# A helical minibinder on oxalate decarboxylase OxdD

The starting design is an 86-residue minibinder that rests against strands and loops of oxalate decarboxylase OxdD, from Bacillota. All structures and binding changes described here come from computational prediction rather than laboratory measurement.

Target sequence: MKTERVENMCGGEGHVIIKHILGETELNGKCGLYAEVTLEPGCTLGYHEHHGESETYYILSGEGMYDDNGNSRAVKAGDVTYTPDNCGHGLLNTGLEDLVFMALIIKE

Starting binder sequence: GKKEKYSFMRKLRAMVRAARAVKLSKKEKAEYRAATSNFDILMADAEFHKLMKELKKAIKNKDKKKIKKVLLKILDLHAELKKKNQ

Backbone model:
């Protein structure tokens, strides 16, 4: 698995750690991403919109505040979020431990 | 709107910074999670914004004793507001 660290991802504070589960060959132009993502406490995956694609988060551990197309709600382990095409979202780790989630981007 | 959403997230992040800077008991961690997961009731309260100014100042000054004192006041305020709204 390839791991990358992205600073200020989508304008958010801090960094985002992305472990790519699948590479480009396996994604086969059908998915934009299948990764395990980690936000350390206080780190933010900044608000951003999806176009020509959708994105699902599946929260594995931790807790956060999720911005769902402009509406905030708390999320915790076991929760699933879905951002349709032409909608946006963001995620802040409000917990005291790492917030870990799976991210899946499906292309249209 | 947009201004309100920036204020919400900035103040919520200040809560995270405060909680990371101090040691919280198991009970206090539970109170913290309750407050941050139901943060809107604090945002609607005038006393919270006064305490938030004090908290941000304590964070800037790196005054851990003051940070914890003000954070616990915010957690107590949340508990009182939750009781009133039930």

The binder's first helix makes most of the contacts. Its Phe8, Met9 and Leu12 gather on target Met65, and its Val16 lies against target Gly42 and Thr94. Binder Arg13 and Arg17 form salt bridges with target Glu13, while binder Lys5 and Arg20 hydrogen-bond to the target backbone at Gly70 and Pro41, respectively. From the second helix, Lys29 and Tyr32 lean on target Leu96, and Arg33 pairs with target Glu63.

Each candidate carries one replacement in the current lead, which at first is the starting design.

## The surface around target Met65

For the L12A candidate, we would expect binding to be stronger than the starting design's. Binder Leu12 touches target Met65, Leu92 and Thr94, whereas alanine reaches only Met65. With the smaller residue in place, Phe39 of the binder's third helix also meets Met65, which suggests that removing bulk lets the neighbors settle against the target. L12A is carried forward in the new lead.

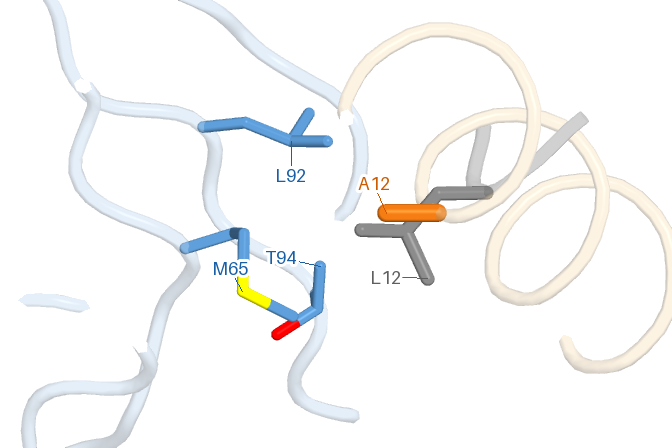
L12A beside target Met65, Leu92 and Thr94, with the old side chain gray, the new one orange and target residues blue. Dashes in these pictures mark polar contacts in a single prediction; only those that persist from model to model count as bonds in the text.

If the binder undergoes F39Y, its complex with the target is predicted to form far less readily than the current lead's. Either ring rests on target Met65, so the contacts do not explain the loss. The added hydroxyl may be costly to bury in nonpolar surroundings. Phe39 stays.

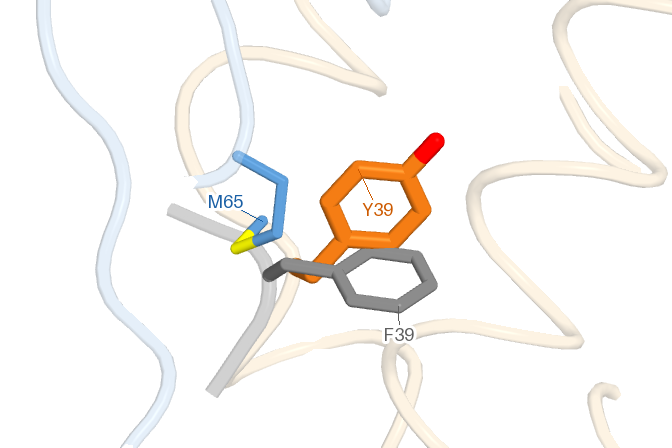
F39Y beside target Met65.

## The middle of the first helix

After V16T, the binder is expected to show a large loss in affinity relative to the current lead. Binder Val16 sits against target Gly42 and Thr94, and threonine keeps only the Thr94 contact. The two side chains are nearly the same shape, so trading a methyl for a hydroxyl probably spoils a close nonpolar fit. The replacement is dropped.

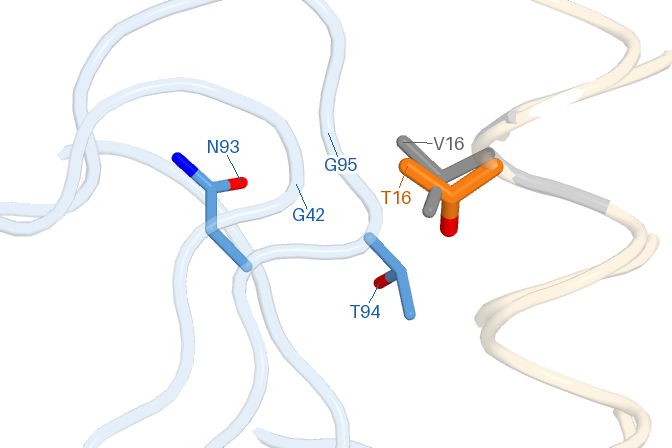
V16T with target Gly42, Asn93, Thr94 and Gly95.

Compared with the current lead, the binder carrying R13M shows essentially no change in predicted affinity. Methionine gives up the arginine's salt bridge to target Glu13 and hydrogen bond to target Thr44, but still lies against Glu13 and Leu92. A long side chain covering this surface may matter more than its charge. The lead retains Arg13.

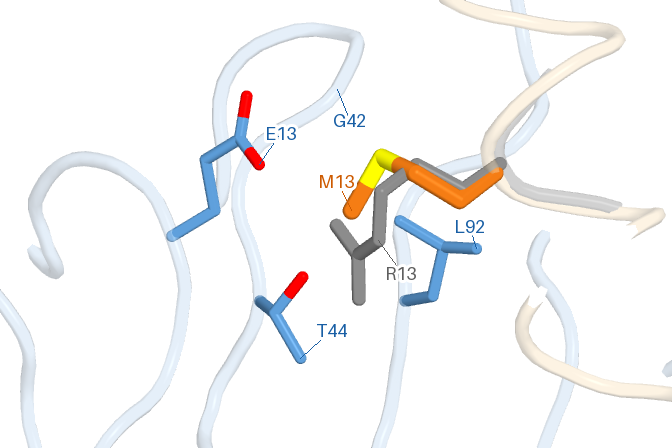
R13M with target Glu13, Gly42, Thr44 and Leu92.

The predicted call on A12I is that it greatly reduces binding. Isoleucine keeps the alanine's contact with target Met65 and adds Thr94, and binder Lys5 gains a salt bridge to target Asp67. However, binder Val16 leaves target Gly42, and binder Phe39 leaves Met65. With both leucine and isoleucine faring worse than alanine, bulk here seems to hold the neighbors off the target. Ala12 remains.

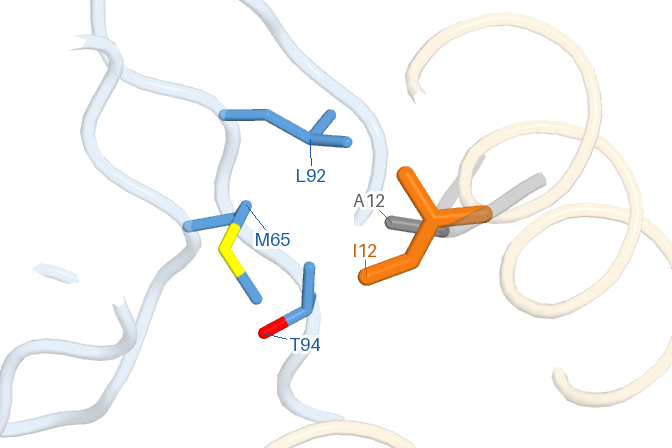
A12I with target Met65, Leu92 and Thr94.

## The second helix at target Leu96

The K29M candidate is assessed next, and its modelled binding is much weaker than the current lead's. Methionine leans on target Leu96 as the lysine does, and the changes appear in the first helix. Binder Met9 loses target Met65, Arg17 loses its salt bridge to target Glu13, and Arg13 trades its hydrogen bond to target Thr44 for one to the Gly42 backbone. The lysine may help set the overall pose, and it is kept.

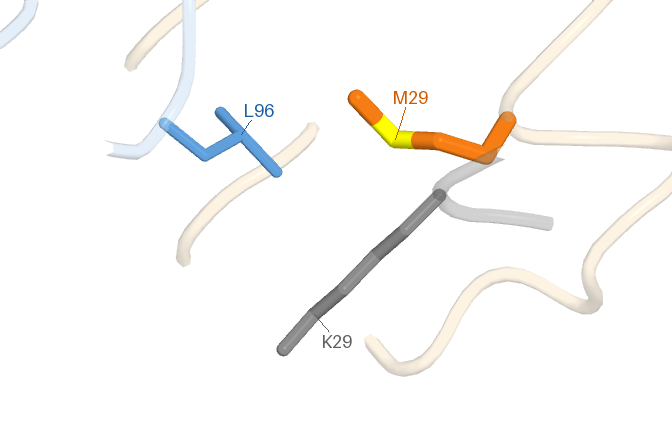
K29M beside target Leu96.

## Along the first helix

For the M9R candidate, we would expect much weaker binding than the current lead's. Binder Met9 lies on target Met65 and Leu92, and arginine exchanges these contacts for a salt bridge with target Asp67. Binder Ala12 also loses Met65, and binder Arg13 its bond to target Thr44. The new ion pair apparently cannot repay the lost nonpolar packing, and M9R is set aside.

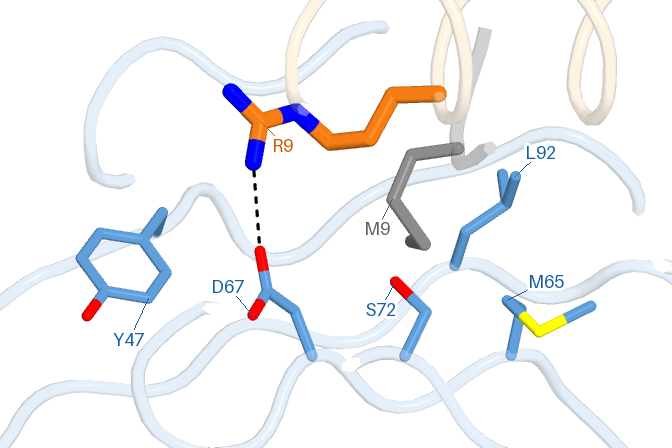
M9R with target Tyr47, Met65, Asp67, Ser72 and Leu92.

If the binder undergoes V16M, the complex is predicted to form far less readily. Methionine touches target Gly42 and Thr94 just as valine does, and binder Lys5 gains a contact with target Tyr47, so no lost contact accounts for the result. Together with V16T, it suggests that the site needs a compact shape as well as nonpolar character. Val16 stays.

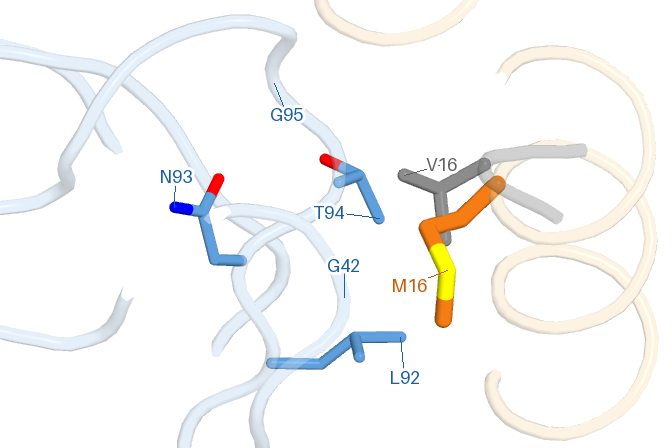
V16M with target Gly42, Leu92, Asn93, Thr94 and Gly95.

After Y6K, the binder is expected to show about the same affinity as the current lead. Neither side chain makes a lasting contact with the target, which probably explains why so large a chemical change matters so little. The lead keeps Tyr6.

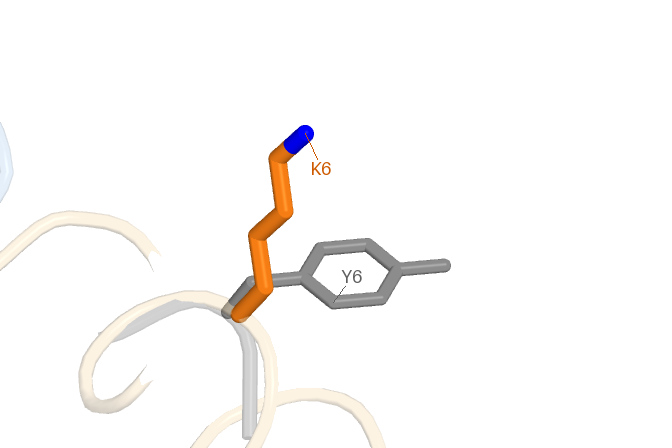
Y6K, with no target residue near enough to be drawn.

## The loops at target Thr94 and Gly70

Compared with the current lead, the binder carrying Y32L shows a large loss of predicted affinity. Binder Tyr32 hydrogen-bonds to the backbone of target Thr94 and rests on target Leu96. Leucine has neither the hydroxyl nor the ring, but this complex cannot be modelled reliably, so its contacts are unknown. The replacement is not adopted.

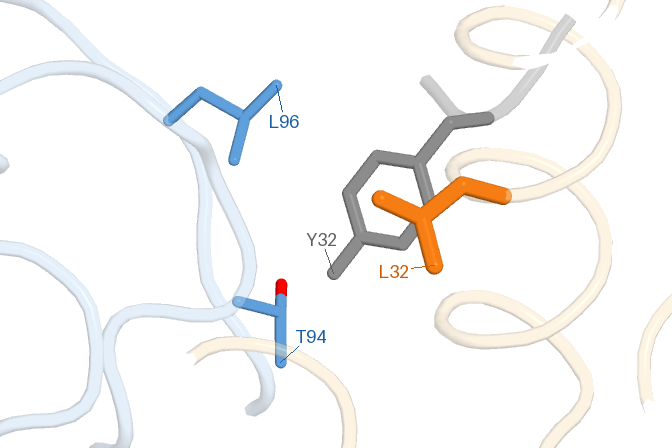
Y32L with target Thr94 and Leu96.

The predicted call on K5Q is that it leaves binding about the same. In the current lead, binder Lys5 lies against target Gly70 and Asn71 and hydrogen-bonds to Asn71. Glutamine keeps the packing but bonds instead to the side chain and backbone of target Ser72. This looks like an even exchange of polar partners, and the lead is unchanged.

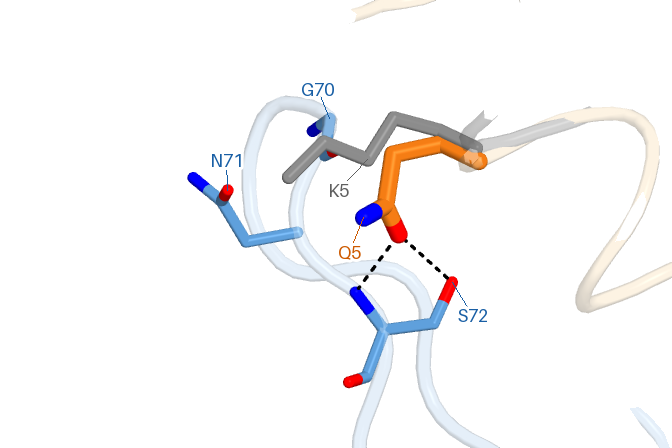
K5Q with target Gly70, Asn71 and Ser72.

Turning to Y32F, its modelled binding is much weaker than the current lead's. The ring still rests on target Leu96, but the hydrogen bond to the target's Thr94 backbone disappears with the hydroxyl. Binder Lys5, Phe8 and Met9 lose target Gly70, Ser72 and Met65, respectively, although Lys5 gains target Asp67 and binder Arg13 gains target Gly42. Both replacements of Tyr32 remove the hydroxyl and both fare poorly, suggesting that its bond anchors the binder. Tyr32 stays.

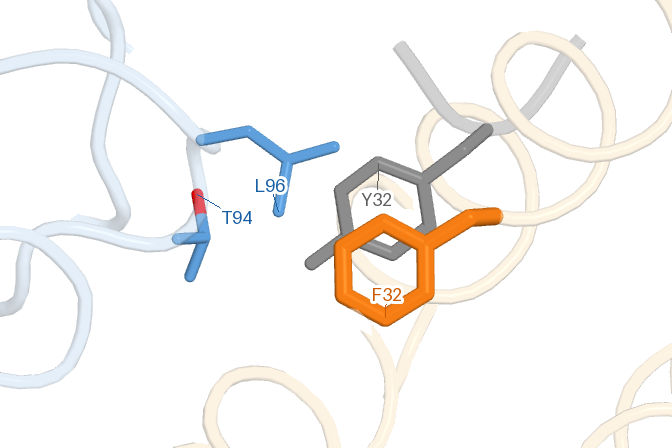
Y32F with target Thr94 and Leu96.

For the V16N candidate, we would expect weaker binding than the current lead's. Asparagine still touches target Thr94 and hydrogen-bonds to the backbone of target Gly42, Thr94 and Gly95. The valine's packing on Gly42 is lost, as is binder Ala12's on target Met65. The new bonds may explain why the penalty is milder than with threonine or methionine, but the lead keeps valine.

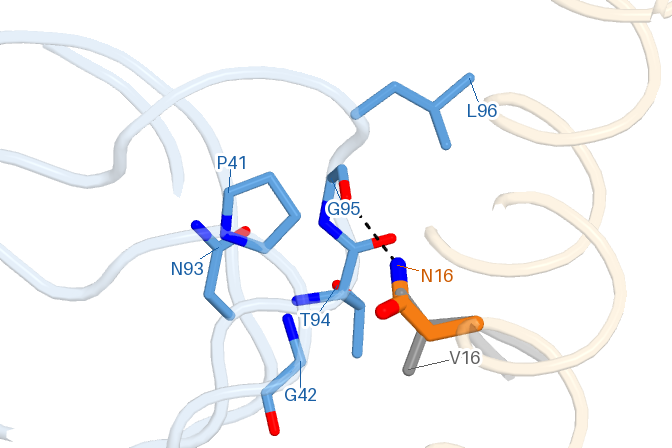
V16N with target Pro41, Gly42, Asn93, Thr94, Gly95 and Leu96.

If the binder undergoes K5S, the complex is predicted to form more readily than the current lead's. Serine stays against target Gly70, gives up the lysine's hold on Asn71, and hydrogen-bonds to target Asp67 and Ser72. Glutamine also reaches Ser72 without a gain, so the benefit plausibly comes from the bond to Asp67, or from a short side chain having less freedom to lose on binding. K5S joins L12A in the lead.

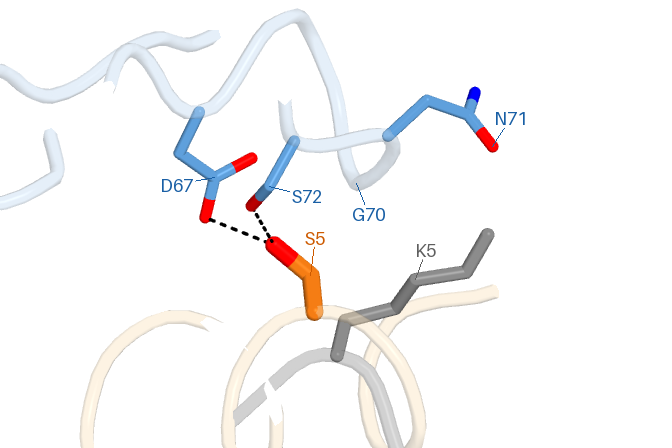
K5S with target Asp67, Gly70, Asn71 and Ser72.

## Target Leu96 and the region around Asp67

After K29F, the binder is expected to show a large loss in affinity relative to the current lead. Phenylalanine takes over the lysine's contact with target Leu96, and binder Met9 gains target Leu92, but binder Tyr32 loses Leu96 and binder Val16 loses target Gly42. As with methionine, a nonpolar residue here disturbs contacts elsewhere. Both replacements remove a positive charge, which may be useful near this acidic part of the target. Lys29 remains.

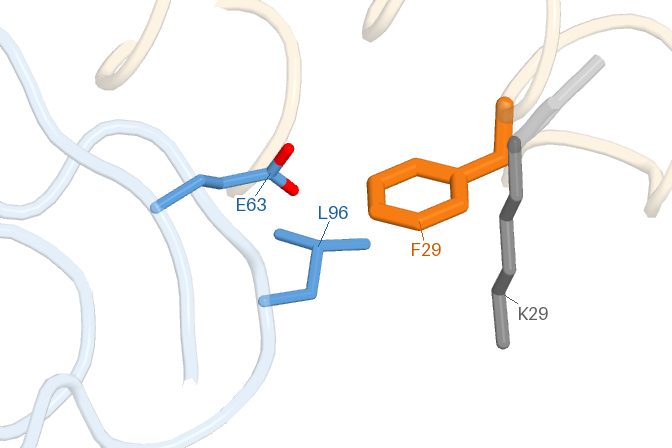
K29F with target Glu63 and Leu96.

Compared with the current lead, the binder carrying M9F shows a loss of predicted affinity. In this lead, binder Met9 touches target Met65, Asp67 and Ser72. Phenylalanine leaves Ser72 but spreads onto target Thr44, Tyr66, Gly90, Leu91 and Leu92, while binder Ser5 gains a bond to the target's Gly70 backbone. Wider contact need not mean a better fit, and the rigid ring may crowd a site that flexible, uncharged methionine fills comfortably. Met9 is kept.

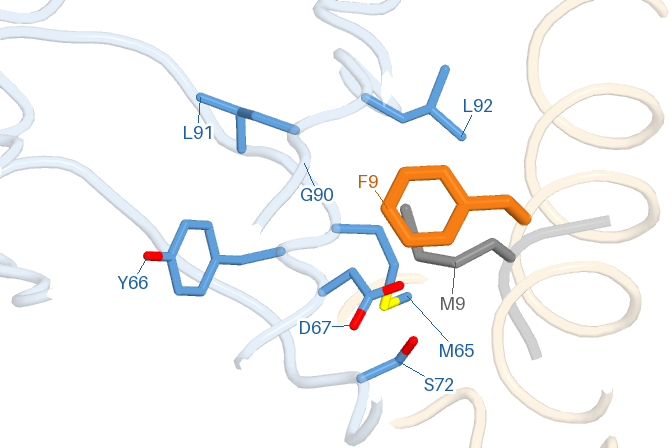
M9F with target Met65, Tyr66, Asp67, Ser72, Gly90, Leu91 and Leu92.

The predicted call on K2R is that it makes little difference to binding. Binder Lys2 only grazes target Gly70, whereas arginine lies on target Tyr47 and forms a salt bridge with target Asp67. At the end of a helix, such contacts may gain little over contact with water. The lead keeps Lys2.

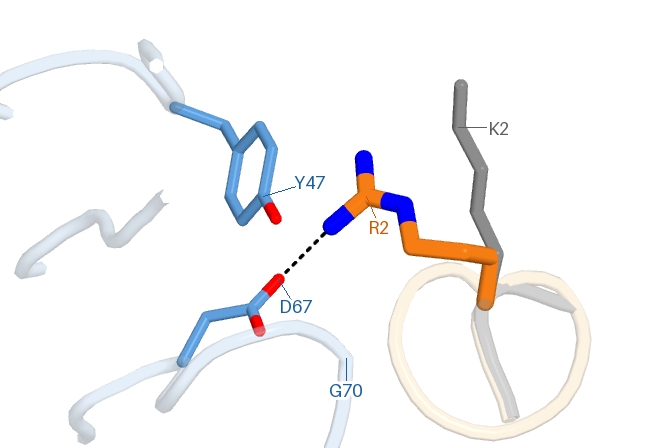
K2R with target Tyr47, Asp67 and Gly70.

## The interface as a whole

The best design carries K5S+L12A. It is predicted to bind more strongly than the starting design, and its interface is modelled with confidence.

Final binder sequence: GKKESYSFMRKARAMVRAARAVKLSKKEKAEYRAATSNFDILMADAEFHKLMKELKKAIKNKDKKKIKKVLLKILDLHAELKKKNQ

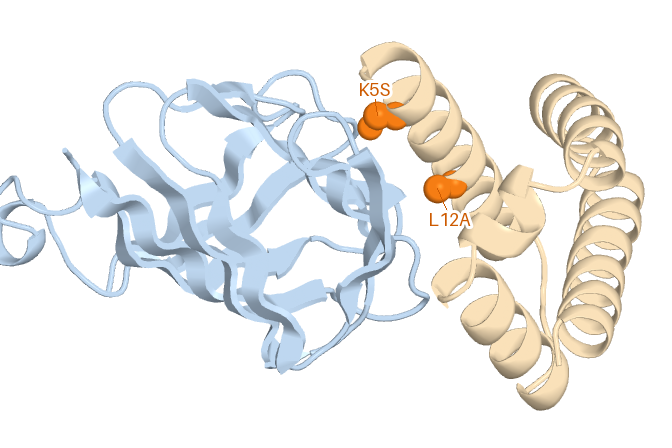
The whole final complex, with the target pale blue, the binder pale orange and the side chains changed by K5S+L12A as orange spheres.

The predictions favor a close nonpolar fit around target Met65, supplied by binder Phe8, a flexible Met9, a small Ala12 and Phe39, with compact Val16 against target Gly42 and Thr94. They also favor a short hydrogen-bonding serine at binder position 5, facing target Asp67 and Ser72. At target Leu96 they favor binder Lys29 and Tyr32, the latter bonding to the target's Thr94 backbone. Binder positions 2, 6 and 13 tolerate the replacements tried, while the contributions of Phe8, Arg17, Arg20 and Arg33 are untested.

In the binder, the predictions argue against bulk at position 12, arginine or phenylalanine at 9, polar or longer side chains at 16, nonpolar replacements at 29, and removing the hydroxyl at 32 or adding one at 39. On this surface, extra contacts seem worth little if they displace packing that already fits.